User: The target is an HPt domain-containing protein from Kriegella.

Target sequence: MKNFKTLQSLTKNNANSDAANIDLKPLYDDCMGDCDMLEELIGLYKKNILEFVGQTKINLENQDCKGLKFSIHKLKCSLLLLKTQDLFNIVEKMHVICVAEEDTGQLQNLFKCFLDSYPSIERAIDKQFLNLLNKE

Starting antibody Fv: VH: QVQLQQSGPELEKPGASVKISCKASGYTFTDDSVNWVKQSHGKSLEWIGLIFPFFGVTSYNQKFRGKATLTVDKSSSTAYMDLLSLTSEDSAVYFCARLRLGESLLDYWGSGTPVTVSS VL: DIELTQSPAIMSASPGEKVTMTCSASSSVNFLHWYQQKSGTSPKRWIYDASILLSGVPGRFSGSGSGNSYSLTISSVEAEDDATYYCQQVYKIPATFGSGTKVEIK

A model of the two together, with the target as the first chain:
């Protein structure tokens, strides 16, 4: 099974990227307007991303599918919380490949897509949070 | 079918503490927050605070800081509220309610736990 | 704290009458819900974001408003509408509820 369309879809889909579509207002409202709680949740999101990145480097290097599945599972709640759907879709594809015990070369490509996408998402989150703070 | 099953009525003396439980079923407990609401007899509803079970992160109404403590046990899908140093003003019905993420709505409520503080 | 003032506190209506109740916020809010509570029961979700009826809510109910002025209307009340209706803002911590409007059906 070829994943060429999948990889092109991920890299081509900048118009629907998480960075362009991030909106913290729903989560702010879920926090009952508590900016301190929102800031704490954003911090946990970023921490969980960094943990995933570090563990995935190790798990891919060691061909540790069990470790990779665990790291993906831990991250999903954070990705859904901030509605970073493109990152969620990437880790879902990694999960499917890992469960099927298939081509680790595709896992490296998906992980690269994740790494390439995240910095702009983080900047968009930070910008949105500052905008919420300035509105009082 | 979403359900929030609360612990039964409590009768306590002033100065005591009580722990109220709220067991969730019919949804993934860690997907949504749990909120707590106080309803004193003949009075409106007061929001106490919320907890995100996956993260353990809490937010409190300032009025209830030091009075209420919110915790969860993810393995049993149960939320808890501890009320400390009870006074007659704490006599009320206490509700837990689910807040579905993205909607900011208390969409399912427990049946309530009456707490009576006698002098 | 954002104070929500509901009016009237109590109203009586006969089946088939139109009733309107209001919820007034002490400052502008962007996100307001309504709940129904029947005597001896817990509150139920009713109206989402001022105007969207939630599943199971009869079509005779409607909500409107924005900013600091909101209303709930029952176009033709029925006996089952005997309840207290609460508005809630979730815009600014702490989340607050209105004082309630008790609708008595006679």
């Amino acid at each position: 099974m070829k994943n060429f369309k999948t990889l092109q879809s991920l890299t081509k889909n900048n118009a629907n990227s998480d960075a362009a579509n991030i909106d913290l207002k729903p989560l702010y409202d879920d926090c009952m307007g508590d900016c301190d709680m929102l800031e704490e949740l954003i911090g946990l999101y970023k921490k969980n991303i960094l943990e995933f990145v570090g563990q995935t480097k190790i798990n891919l290097e060691n061909q540790d599918c069990k470790g990779l599945k665990f790291s993906i599972h831990k991250l999903k709640c954070s990705l859904l919380l901030l509605k970073t759907q493109d990152l969620f879709n990437i880790v879902e594809k990694m999960h499917v490949i890992c469960v099927a015990e298939e081509d680790t070369g595709q896992l490296q490509n998906l992980f690269k897509c994740f790494l390439d996408s995240y910095p702009s998402i983080e900047r968009a989150i930070d910008k949105q949070f500052l905008n919420l703070l300035n509105k009082e | 079918q979403v359900q929030l099953q609360q612990s039964g009525p409590e009768l306590e003396k002033p100065g005591a503490s009580v722990k109220i439980s709220c067991k969730a079923s019919g949804y993934t407990f860690t997907d949504d927050s749990v909120n707590w609401v106080k309803q004193s007899h003949g009075k409106s509803l007061e929001w106490i605070g919320l907890i995100f079970p996956f993260f353990g992160v809490t937010s409190y109404n300032q009025k209830f800081r030091g009075k209420a403590t919110l915790t969860v046990d993810k393995s049993s899908s149960t939320a808890y509220m501890d009320l400390l140093s009870l006074t007659s003003e704490d006599s009320a019905v206490y509700f837990c309610a689910r807040l579905r993420l993205g909607e900011s709505l208390l969409d399912y409520w427990g049946s309530g736990t009456p707490v009576t503080v006698s002098s | 704290d954002i104070e929500l003032t509901q009016s009237p506190a109590i109203m009586s209506a006969s089946p088939g009458e139109k009733v309107t109740m209001t919820c007034s916020a002490s400052s502008s809010v962007n996100f307001l819900h309504w709940y129904q509570q029947k005597s001896g029961t817990s509150p139920k979700r009713w109206i989402y974001d001022a105007s969207i009826l939630l599943s199971g809510v009869p079509g005779r109910f409607s909500g409107s408003g924005s900013g600091n002025s909101y209303s709930l209307t029952i176009s033709s009340v029925e006996a089952e509408d005997d309840a207290t209706y609460y508005c809630q803002q979730v815009y600014k911590i702490p989340a607050t509820f209105g004082s309630g409007t008790k609708v008595e059906i006679k």

Reply: Every structure and binding effect described here is a computed prediction, not a laboratory measurement.

User: With H: and L: marking the antibody's heavy and light chains, each numbered sequentially, and target residues unprefixed, how does H:F52S affect affinity?

Reply: Predicted affinity decreases sharply. In CDR-H2, H:Phe52 rests against Cys31, Met37 and Leu41, whereas the serine cannot be placed reliably. A small hydroxyl side chain probably cannot cover this hydrophobic patch. The starting design remains the parent sequence.

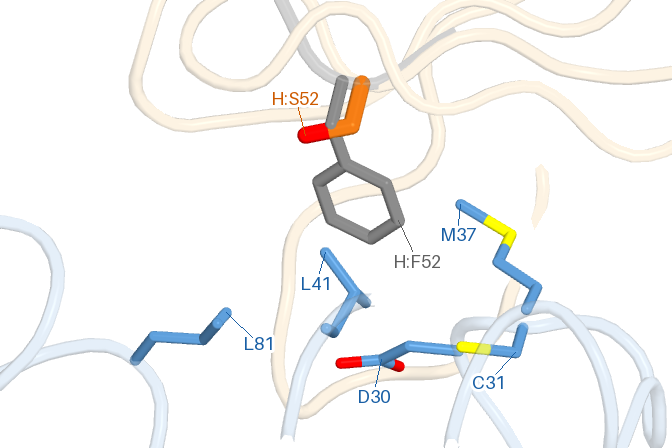
H:F52S beside Cys31, Met37 and Leu41, with the old side chain gray, the new one orange and target residues blue. Dashes in these pictures mark polar contacts in a single prediction; the discussion ignores those that don't recur across predictions.

User: Judge the H:V57I variant: does binding drop?

Reply: Yes, it is predicted to drop. Isoleucine keeps this CDR-H2 valine's contacts with Met37, Glu40 and Leu41 and also reaches Leu44. The contacts do not explain the loss, though the spot may be too snug for extra bulk.

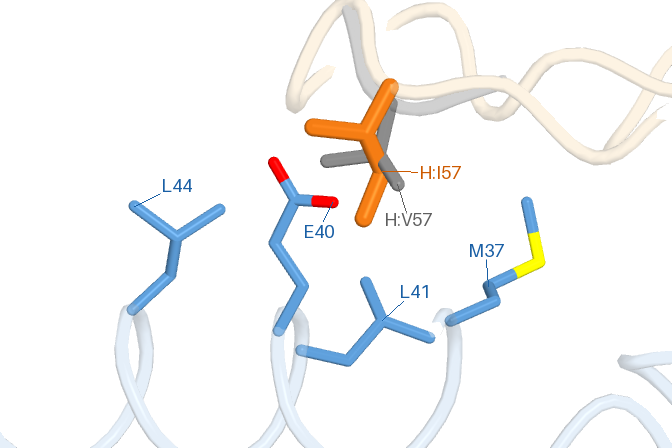
H:V57I with Met37, Glu40, Leu41 and Leu44.

User: Rate L:Y91R as a modification to binding.

Reply: Beneficial, by prediction. In CDR-L3, L:Tyr91 only grazes Tyr28 and Gly33, while arginine forms a salt bridge with Asp29. That attraction seems to outweigh the like charge of nearby Lys25. The swap enters the parent sequence.

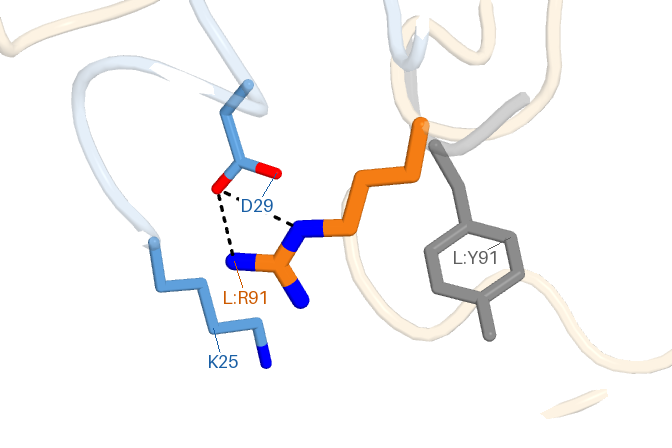
L:Y91R with Lys25 and Asp29.

User: Evaluate the effect of H:S59H on affinity.

Reply: Modelled affinity decreases. Histidine preserves this CDR-H2 position's hydrogen bond to Asp34 and contact with Met37, but no longer packs against Asp34. H:Leu50 also loses Cys31 and Met32, and H:Phe52 loses Cys31, suggesting that the ring unsettles its neighbours.

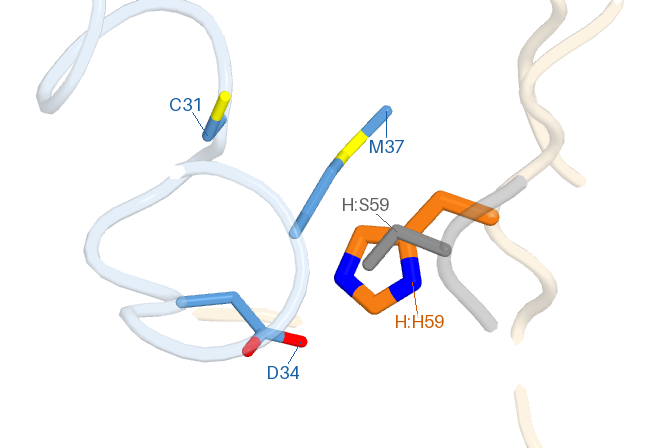
H:S59H with Cys31, Asp34 and Met37.

User: Does binding drop in the H:L101N variant?

Reply: No, it is expected to hold steady. H:Leu101 in CDR-H3 lies against Asp30, while asparagine just brushes Asp30, Leu80, Leu81 and Lys83. H:Phe52 picks up Leu27, Asp30 and Leu81, perhaps compensating. The parent sequence keeps leucine.

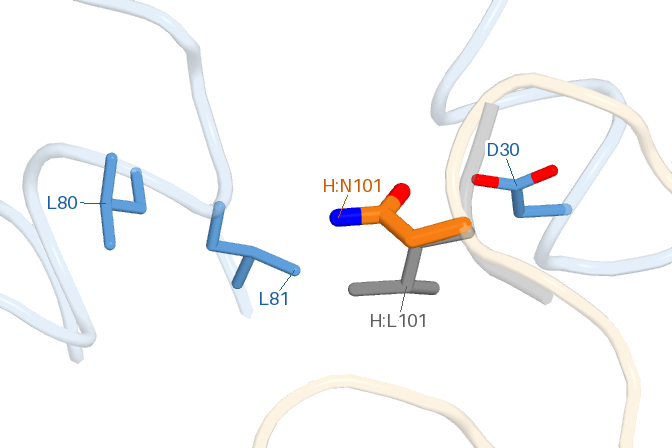
H:L101N with Asp30, Leu80 and Leu81.

User: How does L:F31R rate?

Reply: Beneficial to predicted binding. L:Phe31 in CDR-L1 hardly reaches Asp29, but arginine makes a salt bridge to it, probably a better match for a carboxylate. Elsewhere, H:Leu101 gains Leu81 and the H:Glu103 backbone bonds to Asp30, while H:Ser104 gives up its side-chain hydrogen bonds to Asp30 and L:Arg91 stops packing against Asp29. This variant becomes the parent sequence.

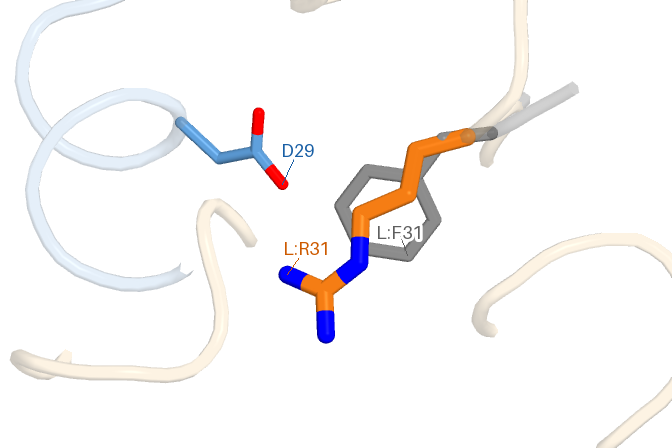
L:F31R with Asp29.

User: What does H:F55N do to affinity?

Reply: Computed affinity decreases. H:Phe55 in CDR-H2 spans Leu41, Leu44, Ser78 and Leu81, and asparagine retains only Leu44. Although H:Phe54 gains Leu81, H:Leu101 loses it, H:Leu50 loses Met32, and the H:Glu103 bond to Asp30 disappears. The broad ring appears useful for bridging these helical surfaces.

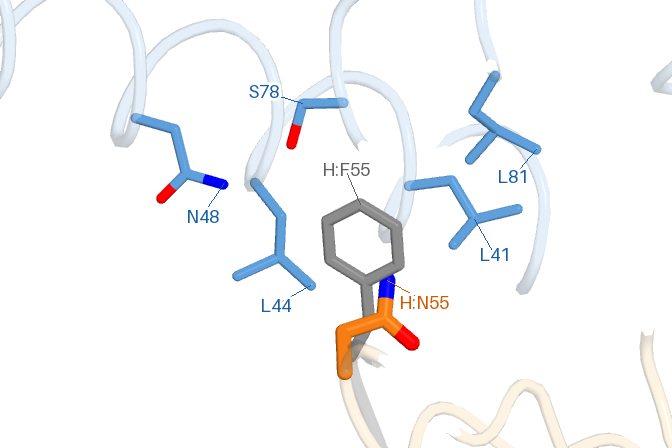
H:F55N with Leu41, Leu44, Ser78 and Leu81.

User: Judge H:F55I at the same position: does binding drop?

Reply: Yes, predicted binding drops steeply. Isoleucine holds Leu41 and Leu44 but misses Ser78 and Leu81, and the H:Glu103 bond to Asp30 is again lost. Hydrophobicity alone seems insufficient without the ring's shape and reach, though the contacts leave unclear why isoleucine costs more than asparagine.

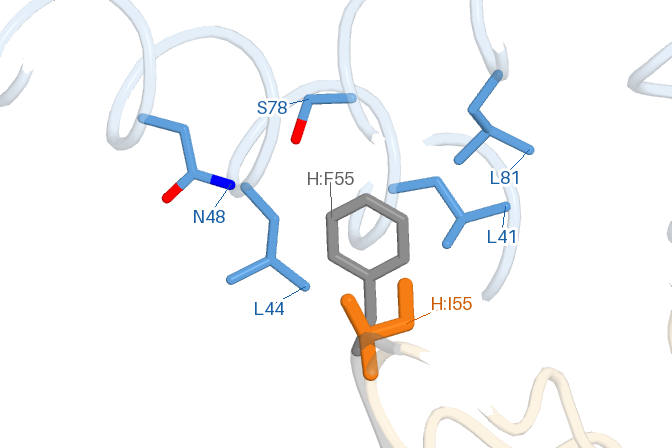
H:F55I with Leu41, Leu44, Ser78 and Leu81.

User: Rate the L:A95V swap.

Reply: Very harmful, the predictions say. Both residues touch Met32 from CDR-L3, but with valine, L:Arg31 loses its salt bridge to Asp29, H:Leu101 loses Leu81, and H:Glu103 loses its bond to Asp30. New hydrogen bonds from H:Ser104 to Asp29 and Asp30, and contact between L:Ile93 and Met32, do not make up for it. The branched side chain may crowd Met32 and shift the interface.

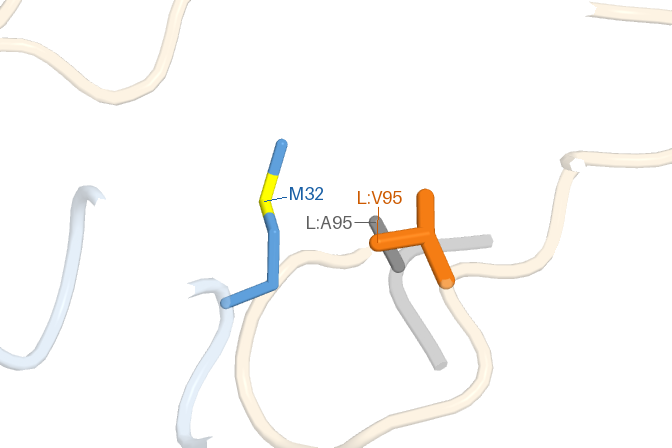
L:A95V with Met32.

User: Evaluate H:G102F for its effect on affinity.

Reply: Predicted affinity increases. H:Gly102 in CDR-H3 offers only a backbone hydrogen bond to Asp30. Phenylalanine keeps it and settles against Pro26, Leu27, Leu81 and Lys83, probably burying nonpolar surface that glycine leaves open. H:Phe52 also gains Leu27, while H:Leu50 loses Met32. The swap joins both arginines in the parent sequence.

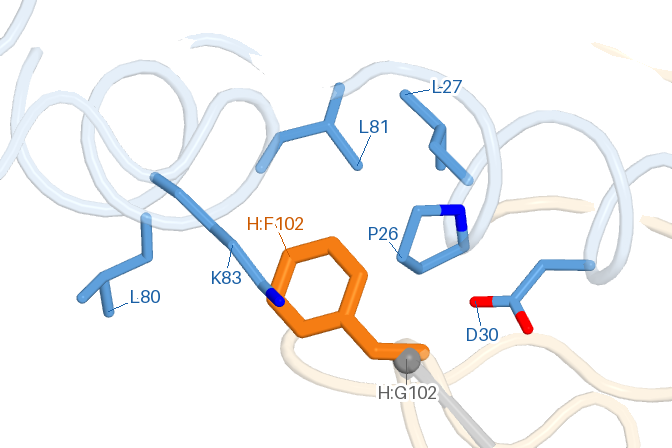
H:G102F with Pro26, Leu27, Asp30, Leu81 and Lys83.

User: Does the L:N30Y variant lower binding?

Reply: No, modelled binding holds steady. L:Asn30 in CDR-L1 hydrogen-bonds to Asp29, whereas tyrosine bonds to and leans on Lys25, and H:Ser59 regains packing against Asp34. It looks like an even trade, and asparagine stays.

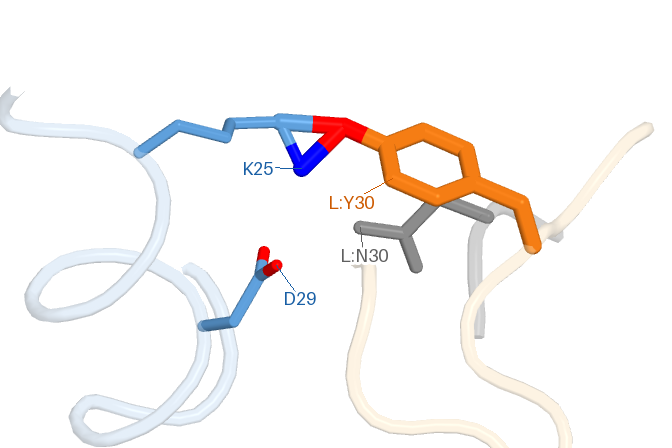
L:N30Y with Lys25 and Asp29.

User: Rate H:F52H as a change to binding.

Reply: Harmful, as computed. H:Phe52 now contacts Leu27, Cys31, Met37 and Leu41, while histidine merely skims Met37 and Leu81. H:Leu50 loses Cys31, though H:Ser59 adds packing against Asp34. Together with the serine variant, this suggests that the patch wants a large nonpolar side chain, and that a smaller, polar ring falls short.

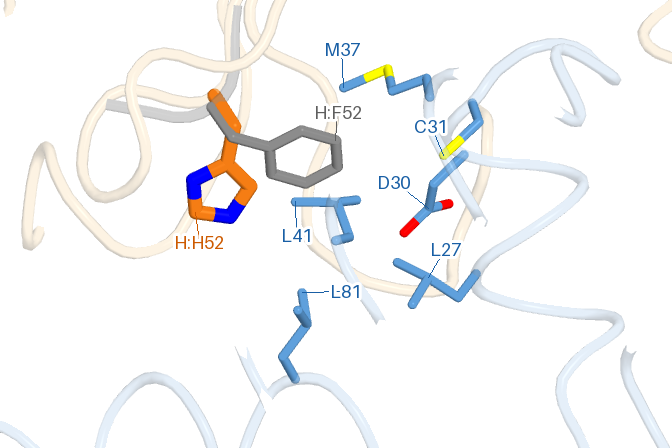
H:F52H with Leu27, Cys31, Met37, Leu41 and Leu81.

User: How does affinity respond to H:L50A?

Reply: It is predicted to decrease. H:Leu50 in CDR-H2 sits against Cys31 and Met37, but alanine scarcely reaches even Met37. H:Ser59 again adds packing against Asp34, yet trimming the leucine probably leaves a gap in the hydrophobic contact.

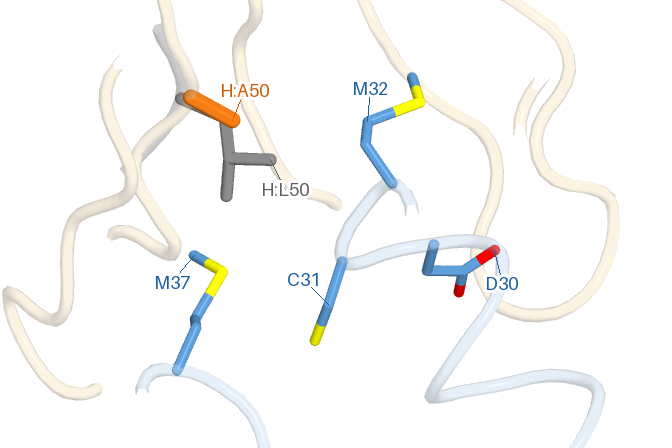
H:L50A with Cys31, Met32 and Met37.

User: Judge the H:D31H variant: does binding fall?

Reply: No, computed binding stays about level. H:Asp31 in CDR-H1 makes only glancing contact with Cys77, as histidine does with Leu80, so the position seems peripheral. The parent sequence is unchanged.

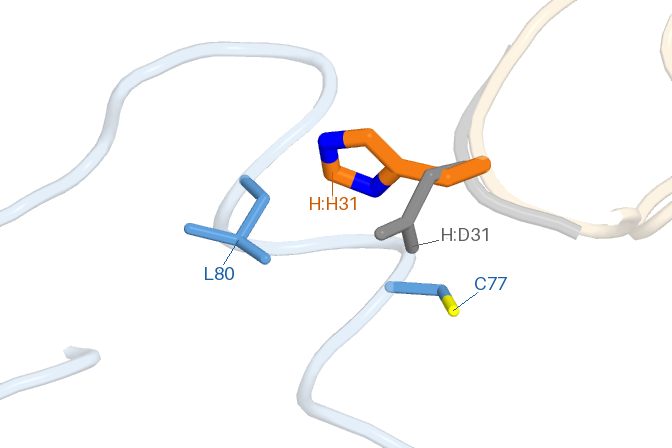
H:D31H with Cys77 and Leu80.

User: How would you rate H:S104L?

Reply: Strongly harmful to predicted binding. H:Ser104 in CDR-H3 nestles against Asp29 and bonds to Asp30 through its backbone. Leucine replaces both interactions with simple packing against Asp30, while H:Leu50 loses Cys31 and H:Phe52 loses Leu27 and Leu41. A bulky nonpolar group beside these aspartates plausibly displaces the loop, disturbing CDR-H2 as well. Serine stays.

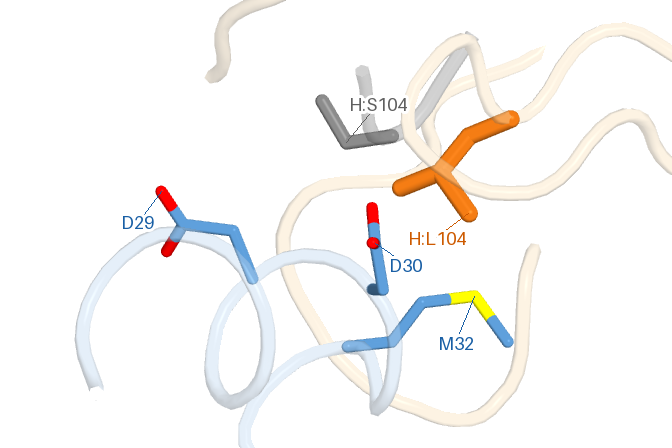
H:S104L with Asp29, Asp30 and Met32.

User: Which design is best overall?

Reply: L:Y91R + L:F31R + H:G102F, which is predicted to bind far better than the start and has a confidently modelled interface.

Its sequence: VH: QVQLQQSGPELEKPGASVKISCKASGYTFTDDSVNWVKQSHGKSLEWIGLIFPFFGVTSYNQKFRGKATLTVDKSSSTAYMDLLSLTSEDSAVYFCARLRLFESLLDYWGSGTPVTVSS VL: DIELTQSPAIMSASPGEKVTMTCSASSSVNRLHWYQQKSGTSPKRWIYDASILLSGVPGRFSGSGSGNSYSLTISSVEAEDDATYYCQQVRKIPATFGSGTKVEIK

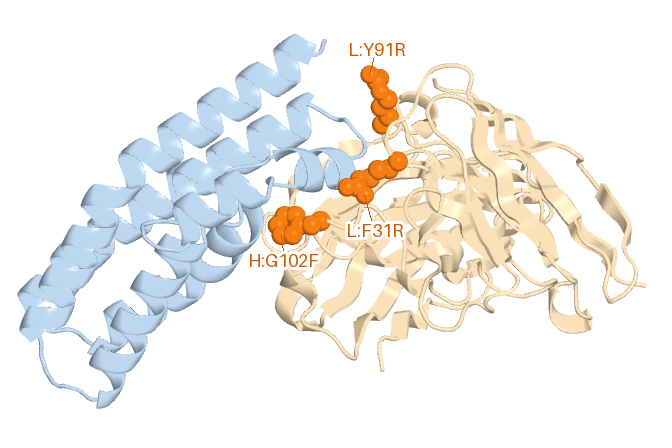
The final complex, with the target pale blue, the binder pale orange and the side chains changed from the start as orange spheres.

User: What does this target want from a binder?

Reply: The predictions favor broad hydrophobic coverage of its helices: H:Leu50 and H:Phe52 over Cys31 and Met37, H:Phe55 reaching from Leu41 and Leu44 to Leu81, and H:Phe102 against Pro26, Leu27 and Leu81.

Around acidic Asp29, they favor arginine at L:31 and L:91, although only L:Arg31 shows a salt bridge in the final complex. Asp30 takes backbone hydrogen bonds from H:Phe102, H:Glu103 and H:Ser104. Met32 is held by H:Trp47, L:Val90 and a small L:Ala95, with its backbone bonded to that of L:Ile93.

They argue against shrinking H:Leu50, giving up the phenyl rings at H:52 or H:55, or adding bulk at H:Val57, H:Ser59 and especially L:Ala95 and H:Ser104. H:Asp31, H:Leu101 and L:Asn30 each tolerate the swap tried, with no predicted gain.